The target is a NifU-like protein involved in Fe-S cluster formation, from Panacagrimonas.

Target sequence: MTANVGENGLGSNNPLGYPPQVWRRFIGTPRAGALEPAVGVSAAEVGSHAGKFRLRLECRLTDGRVSDARFRAWGCPYTIAVGSWLADWCLGRPVADLQVAPVAELRADLEIPEDRAHCWLMAQDVLRELHRHLT

Starting nanobody, numbered sequentially along the chain: EVQLVESGGGQVETGGSLRLSCQASGSGYTIDRYAWFRQRPGKEREFVATIKVKSGSTTYGSSVKGRFTISRDNAKSTVYLQMNSLKPEDTAVYYCYAEYGHGASWGQGTQVTVSS

In silico complex, binder last:
């Protein structure tokens, strides 16, 4: 046996022990960034002022559906992965879907443990705020 | 509340050495481990090294093992990265990272440039 760390020879291994989908999103940060301000673009940000956890989610609406979404996040790998996951999840959805956060799906996909409940609570809060800003 | 400030980056020729430092500040937290990450131009963020504060146990990314050494000074709340035998592919922004309980903090990063 050899751990298959050497497939690409670079930091794709998970030395900090996070779930694979958390690690992938932490390292690659799919959908990280910001949207250009425009009609139909809104953002919401939640987290602590002290910088422990901060998540910003931005969405563009086209014909009542999310046509683009970006995130910025500061914190541990779970915080970053949640932001990335939510931005992906928002794509293509009617704005009304943002009213109810997909906590069960989020928790399952990212294998979020019970003692990190703040991660899905933050997701609920940011989506609720974003929906409010978009409607 | 943990703030991290990196220093020690700069330009160096292939085969040279640099030592990065990262000082943690803040109150009310106990740091469990430090890590260094880097982001090369156009690439995903890459794990470099980590050290557990209590045990001193270290782990290295495969691309730096044998060339880089992570260490810490608990009295100064500082983590170091000694980088030897530098190659052009080590050119990147290097980020300090610290975990404390369920929280984590990142530095703003320091540029390392390795010229041929």
């Amino acid at each position: 046996m050899t751990a298959n760390v050497g497939e690409n020879g670079l930091g794709s291994n998970n030395p900090l022990g996070y779930p694979p989908q958390v690690w992938r999103r932490f390292i690659g940060t799919p959908r990280a960034g910001a949207l250009e301000p425009a009609v139909g673009v809104s953002a919401a940000e939640v987290g602590s002022h002290a910088g422990k956890f901060r998540l910003r989610l931005e969405c563009r609406l086209t014909d009542g559906r999310v046509s683009d979404a970006r995130f910025r996040a500061w914190g541990c790998p779970y915080t970053i992965a949640v932001g990335s996951w939510l931005a992906d999840w928002c794509l293509g959805r009617p704005v009304a879907d943002l009213q109810v956060a997909p906590v069960a799906e989020l928790r399952a996909d990212l294998e979020i443990p019970e003692d990190r409940a703040h991660c899905w609570l933050m997701a609920q809060d940011v989506l609720r705020e974003l929906h409010r800003h978009l409607t | 509340e943990v703030q991290l400030v990196e220093s020690g980056g700069g330009q160096v020729e292939t085969g040279g050495s640099l030592r990065l430092s990262c000082q943690a500040s803040g109150s009310g937290y106990t740091i469990d481990r430090y890590a260094w990450f880097r982001q090369r131009p156009g690439k995903e963020r890459e794990f470099v090294a980590t050290i557990k504060v209590k045990s001193g146990s270290t782990t290295y990314g495969s691309s730096v093992k044998g060339r880089f050494t992570i260490s810490r000074d608990n009295a100064k709340s500082t983590v170091y990265l000694q980088m030897n035998s530098l190659k052009p592919e080590d050119t990147a922004v290097y980020y300090c990272y610290a975990e404390y309980g369920h929280g984590a903090s990142w530095g703003q990063g320091t540029q390392v440039t390795v010229s041929s």

All structures and binding outcomes here are computed predictions rather than measurements.

## Tyrosine at 103

With tyrosine in place of the binder's Gly103, in CDR3, predicted engagement of the target intensifies greatly. Glycine has no steady partner, whereas tyrosine lies against the target's Lys52, Phe53 and His118. Its broad ring probably suits the lysine's hydrocarbon stem and the neighbouring aromatic side chains. The binder's framework Arg45 also gains a hydrogen bond to the backbone of target Phe26. This variant becomes the working design.

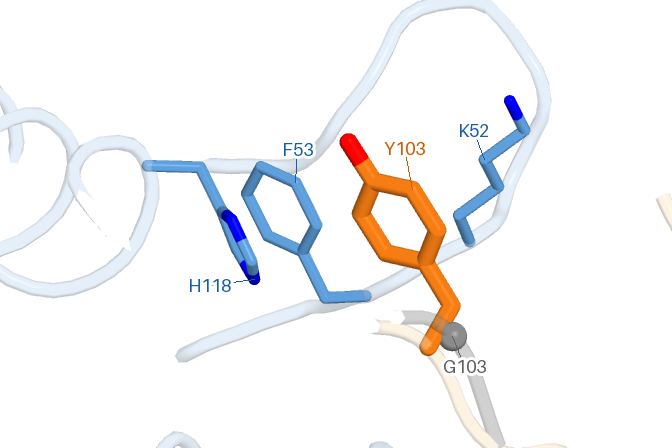
Tyrosine (orange) in place of Gly103 (gray), with the target's Lys52, Phe53 and His118 (blue). Each close-up shows one of several predicted models, with close polar atoms joined by dashes; a bond that most other predictions lack is treated as absent in the text.

## Valine at 103

Valine in place of Tyr103 is a large predicted loss for binding. It still touches the target's Lys52 but no longer meets Phe53 or His118. The pose shifts, and the binder's Phe37 trades target Leu16 and Phe26 for Ile27. A short, branched side chain apparently cannot span the surface that the ring covers, so tyrosine stays.

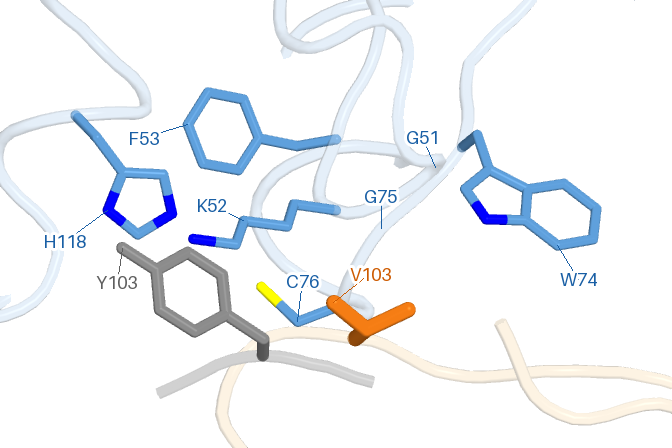
Valine in place of Tyr103, with target residues including Lys52, Phe53 and His118.

## Histidine at 97

Where histidine is put in place of Tyr97, in CDR3, the binder's predicted affinity falls steeply. Tyrosine rests against the target's Leu16 and Pro77, while the histidine variant cannot be placed reliably on the target. A smaller, more polar ring may be a poor match for these nonpolar partners.

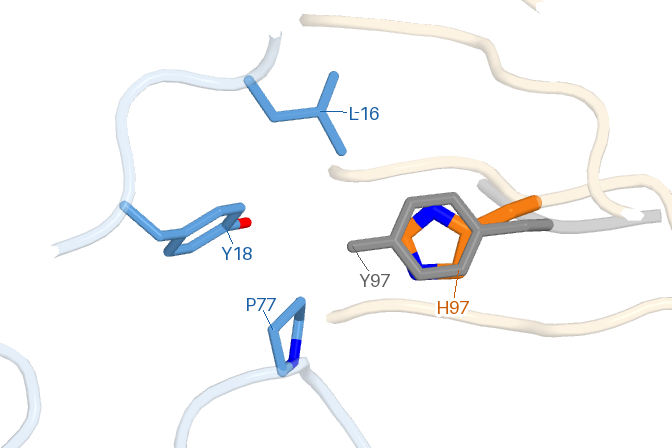
Histidine in place of Tyr97, with the target's Leu16, Tyr18 and Pro77.

## Methionine at 105

With methionine in place of Ser105, in CDR3, predicted binding suffers. Serine sits against the target's Trp74, but methionine only grazes Gly51 and Lys52. The binder's Arg33 and Arg45 also lose hydrogen bonds to the target backbone at Leu16 and Ile27, respectively. The longer side chain seems to unsettle the fit while gaining little of its own.

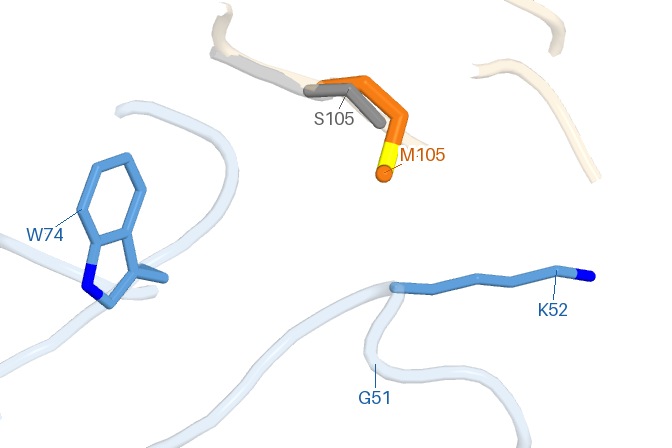
Methionine in place of Ser105, with the target's Gly51, Lys52 and Trp74.

## Arginine at 105

Modelled engagement wanes sharply with arginine in place of Ser105. Arginine exchanges the contact with target Trp74 for a hydrogen bond to the backbone of Gly51, while the binder's Arg45 loses its bonds to the backbone of target Phe26 and Ile27. As with methionine, length here appears to cost contacts elsewhere. Serine is kept.

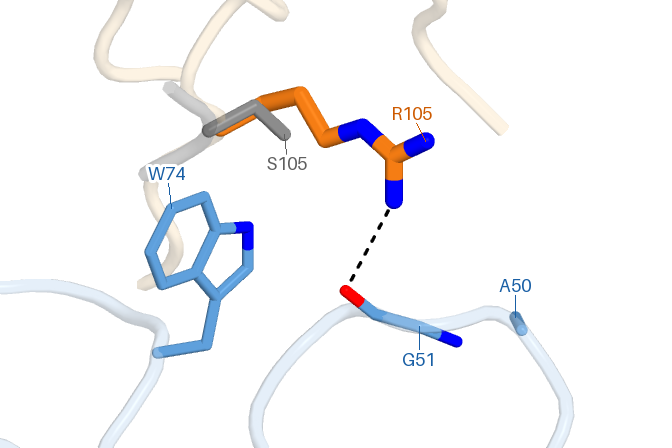
Arginine in place of Ser105, with the target's Ala50, Gly51 and Trp74.

## Proline at 102

Proline in place of His102, in CDR3, is a predicted gain for binding. Histidine touches the target's Asp115 and Arg116, hydrogen bonding to the latter through both side chain and backbone. Proline keeps only the backbone bond and the close contact with Arg116. The contacts do not explain the gain, though proline's rigid ring may hold the loop in a suitable shape. The working design now carries Pro102 and Tyr103.

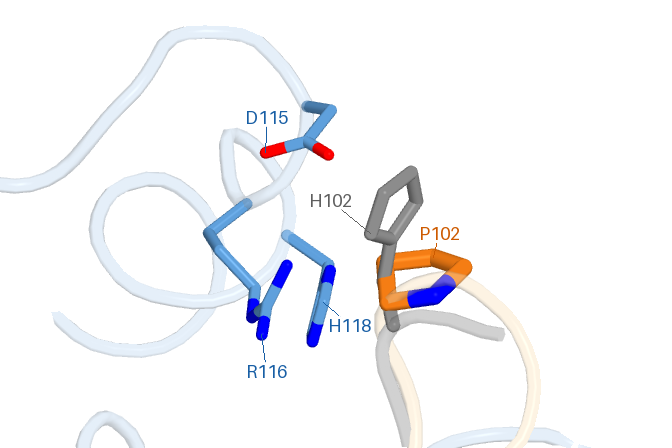
Proline in place of His102, with the target's Asp115, Arg116 and His118.

## Asparagine at 97

Where asparagine stands in place of Tyr97, computed affinity drops far below that of the working design. Tyrosine's contacts with the target's Leu16 and Pro77 give way to an uncertain binding arrangement. Like histidine, this small polar side chain probably offers too little nonpolar surface.

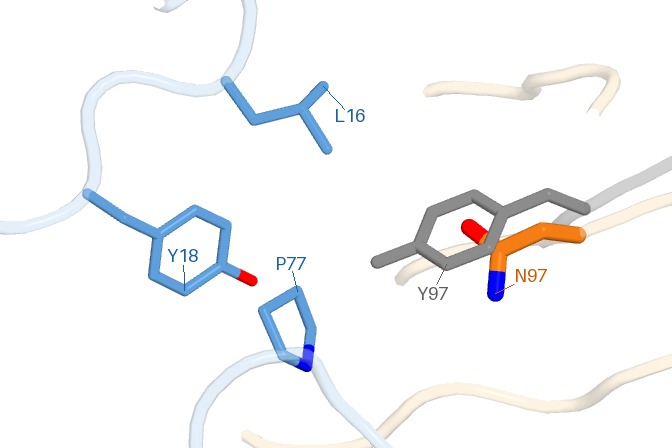
Asparagine in place of Tyr97, with the target's Leu16, Tyr18 and Pro77.

## Glutamate at 103

With glutamate in place of Tyr103, predicted binding suffers badly. Glutamate forms a salt bridge with the target's Lys52 but gives up Phe53 and His118. The binder's Pro102 also stops resting against target Arg116, and its Arg45 loses the hydrogen bond to target Phe26. Pairing charges seems a poor substitute for covering the whole patch with a ring.

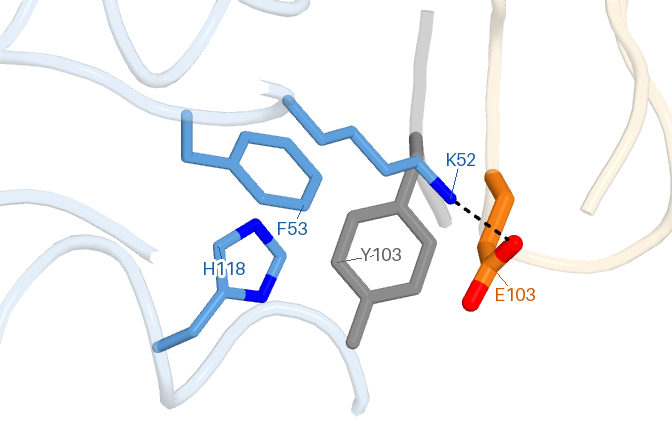
Glutamate in place of Tyr103, with the target's Lys52, Phe53 and His118.

## Arginine at 102

Predicted engagement wanes with arginine in place of Pro102. Arginine lies along the target's Arg116 and His118 and hydrogen bonds to the backbone of Asp115, but proline's backbone bond to Arg116 is gone. Added flexibility, or a positive charge beside the target's own arginine, may outweigh the new contacts.

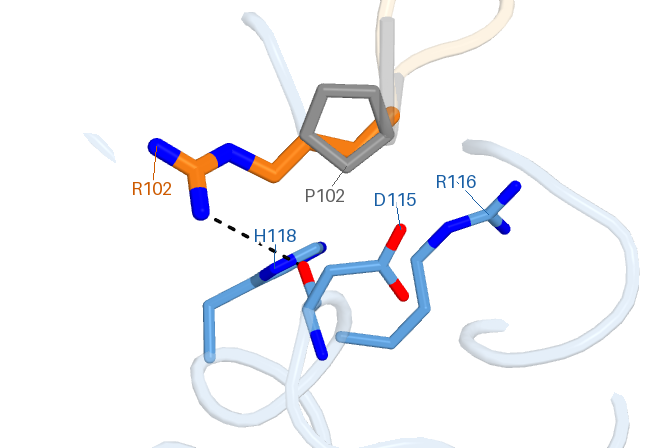
Arginine in place of Pro102, with the target's Asp115, Arg116 and His118.

## Valine at 104

Valine in place of Ala104, in CDR3, is a large loss for modelled binding. Alanine nestles against the target's Cys76, whereas the valine variant finds no dependable position on the target. That so modest an enlargement costs so much suggests a tight fit, or a loop shape that tolerates branching poorly.

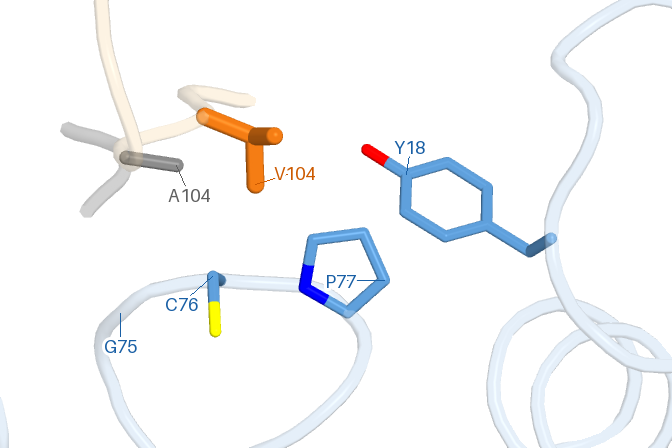
Valine in place of Ala104, with the target's Tyr18, Gly75, Cys76 and Pro77.

## Tryptophan at 97

Where tryptophan is put in place of Tyr97, predicted affinity slips, though less than with histidine or asparagine. Tryptophan retains the contacts with the target's Leu16 and Pro77, consistent with a preference for a large aromatic side chain. The contacts alone do not show why tyrosine does better, and the working design keeps it.

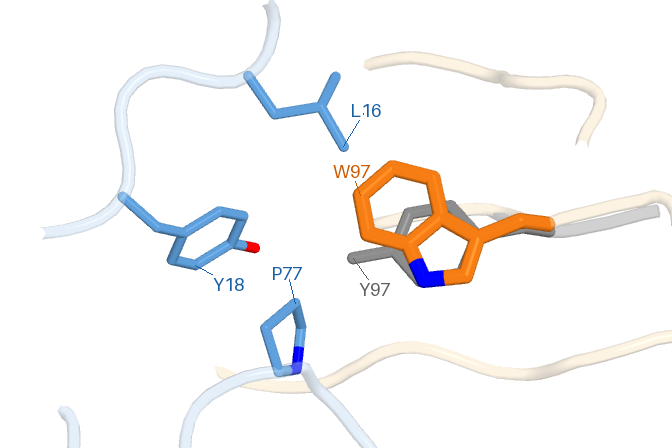
Tryptophan in place of Tyr97, with the target's Leu16, Tyr18 and Pro77.

## Tryptophan at 99

With tryptophan in place of Glu99, in CDR3, computed binding suffers severely. Glutamate hydrogen bonds to the target's Tyr18, while the variant's placement on the target is uncertain. Tryptophan cannot accept a hydrogen bond as a carboxylate does, and its bulk may also crowd the site.

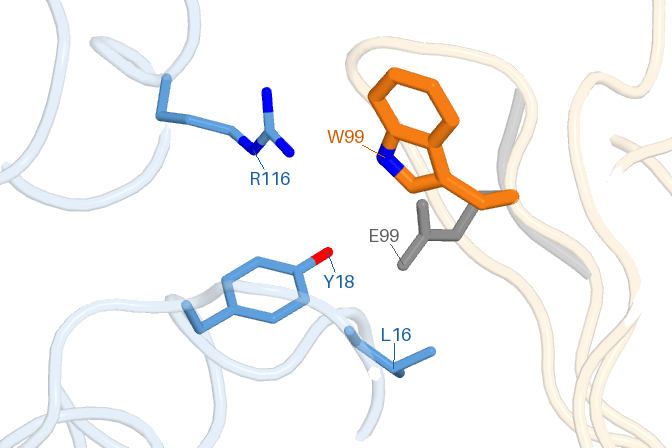
Tryptophan in place of Glu99, laid onto the earlier design's pose, with the target's Leu16, Tyr18 and Arg116.

## Phenylalanine at 104

Predicted engagement falls away sharply with phenylalanine in place of Ala104. Beyond alanine's partner, target Cys76, the ring reaches Phe26, Gly75, Pro77 and Ile80. However, the pose shifts: the binder's Phe37 leaves target Phe26, and its Glu44 leaves target Ile27 and Gly28. The ring probably makes room for itself by displacing the nanobody, so richer local contact need not mean a better interface.

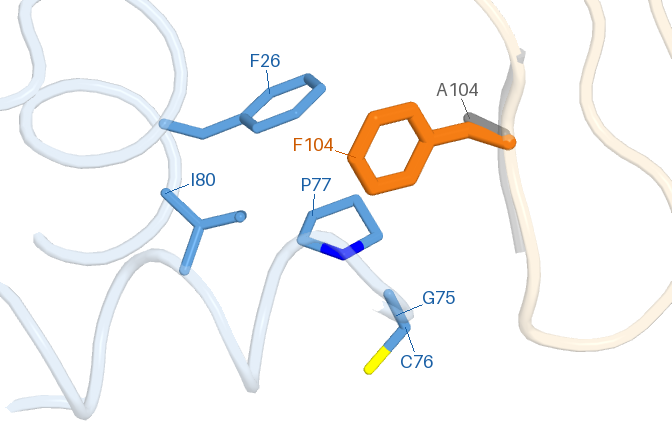
Phenylalanine in place of Ala104, the old binder laid onto the new pose, with the target's Phe26, Gly75, Cys76, Pro77 and Ile80.

## Tryptophan at 100

Tryptophan in place of Tyr100, in CDR3, is predicted to be about neutral for binding. Tyrosine only brushes the target's Lys52, and tryptophan settles against it more fully, to no clear benefit. This position seems peripheral, and tyrosine is retained.

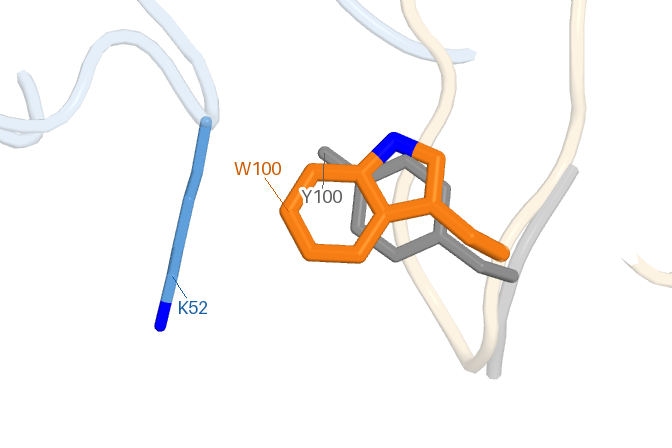
Tryptophan in place of Tyr100, with the target's Lys52.

## Tyrosine at 101

Where tyrosine stands in place of Gly101, in CDR3, modelled affinity is essentially preserved. Glycine skims the target's Arg116, while tyrosine rests on Asp115 and hydrogen bonds to it. Such a bond may merely replace one that the aspartate would make with water. The mutation is not carried forward.

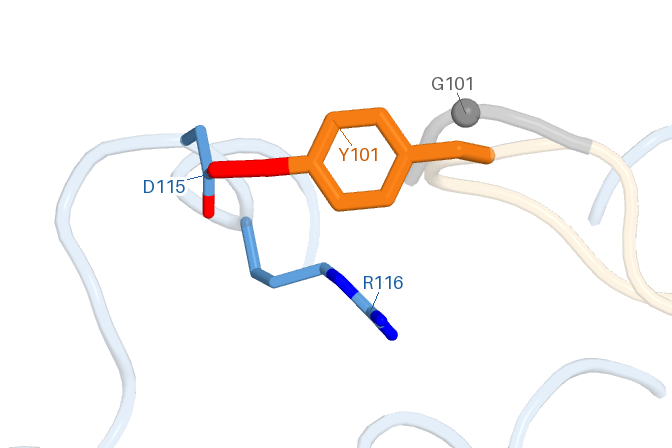
Tyrosine in place of Gly101, with the target's Asp115 and Arg116.

## Tyrosine at 99

With tyrosine in place of Glu99, predicted binding suffers greatly. Glutamate's hydrogen bond to the target's Tyr18 gives way to a complex that cannot be modelled reliably. Although tyrosine can hydrogen bond, it shares tryptophan's bulk and lack of charge, which suggests that the slimmer carboxylate fits this site better.

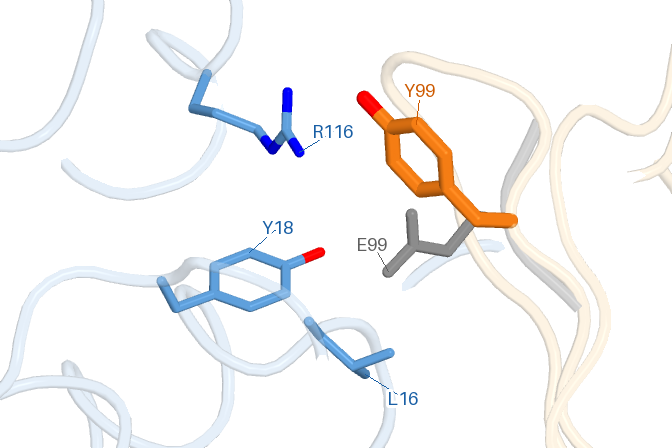
Tyrosine in place of Glu99, laid onto the earlier design's pose, with the target's Leu16, Tyr18 and Arg116.

## Proline at 104

Computed engagement wanes steeply with proline in place of Ala104. Proline keeps the contact with target Cys76 and adds Phe53 and Gly75. Yet the binder's Tyr97 loses target Leu16 and Pro77, and its Tyr103 trades target His118 for His49. Proline's bulk or backbone constraint probably pulls these tyrosines out of position. Alanine, smaller than every replacement tried, stays.

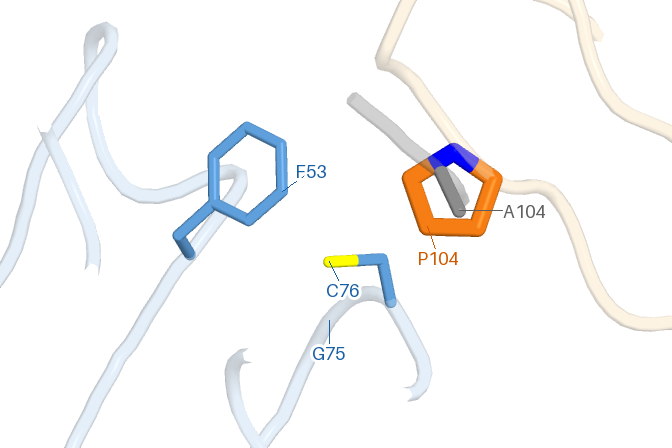
Proline in place of Ala104, with the target's Phe53, Gly75 and Cys76.

## Phenylalanine at 102

Phenylalanine in place of Pro102 is a large predicted loss for binding. It touches the target's Asp115 and Arg116 but lacks proline's backbone hydrogen bond to Arg116. Farther away, the binder's Arg33 loses its hydrogen bond to target Leu16, and framework contacts rearrange. Taken with histidine and arginine, this suggests that compactness and rigidity matter more here than reach.

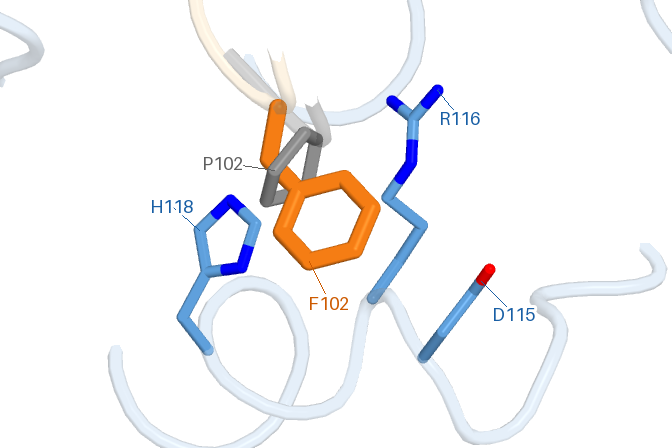
Phenylalanine in place of Pro102, with the target's Asp115, Arg116 and His118.

## What the target asks of a binder

The best design overall carries proline in place of His102 and tyrosine in place of Gly103. It is predicted to bind far better than the starting nanobody, with a confidently modelled interface.

Final sequence: EVQLVESGGGQVETGGSLRLSCQASGSGYTIDRYAWFRQRPGKEREFVATIKVKSGSTTYGSSVKGRFTISRDNAKSTVYLQMNSLKPEDTAVYYCYAEYGPYASWGQGTQVTVSS

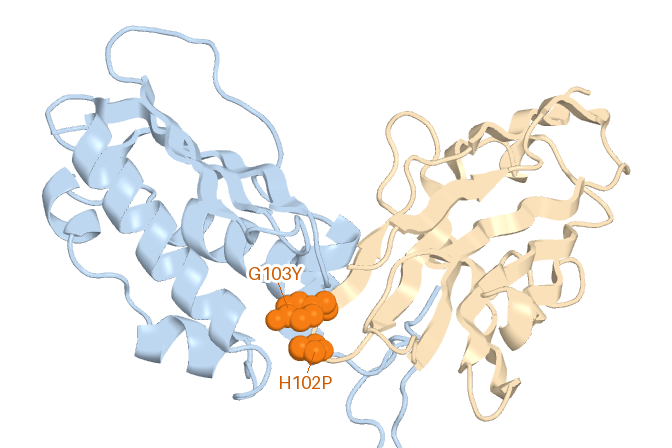
The final complex, with the target pale blue, the binder pale orange and the side chains that differ from the start as orange spheres.

The predictions favor a CDR3 with tyrosine at 103 covering the target's Lys52, Phe53 and His118, and tyrosine at 97 bridging the target's loop residue Leu16 and helical Pro77. They favor glutamate at 99 to hydrogen bond with target Tyr18, and rigid proline at 102 beside target Arg116. Small side chains do best at 104, where alanine meets target Cys76, and at 105, where serine lies by target Trp74. Positions 100 and 101 each accept a larger aromatic residue without clear benefit.

The rest of the modelled interface comes from binder residues that were never varied. Framework Phe37, Glu44, Arg45 and Trp106 together engage the target's helical Trp23, Phe26, Ile27 and Gly28, while Arg33, Phe47 and Thr50 meet the loop at target Pro15 and Leu16.

The predictions argue against smaller side chains at 97 and 103, aromatic rings at 99, long or bulky replacements for proline at 102, and added bulk at 104 or 105. They favor new contacts only where the surrounding interface keeps its fit.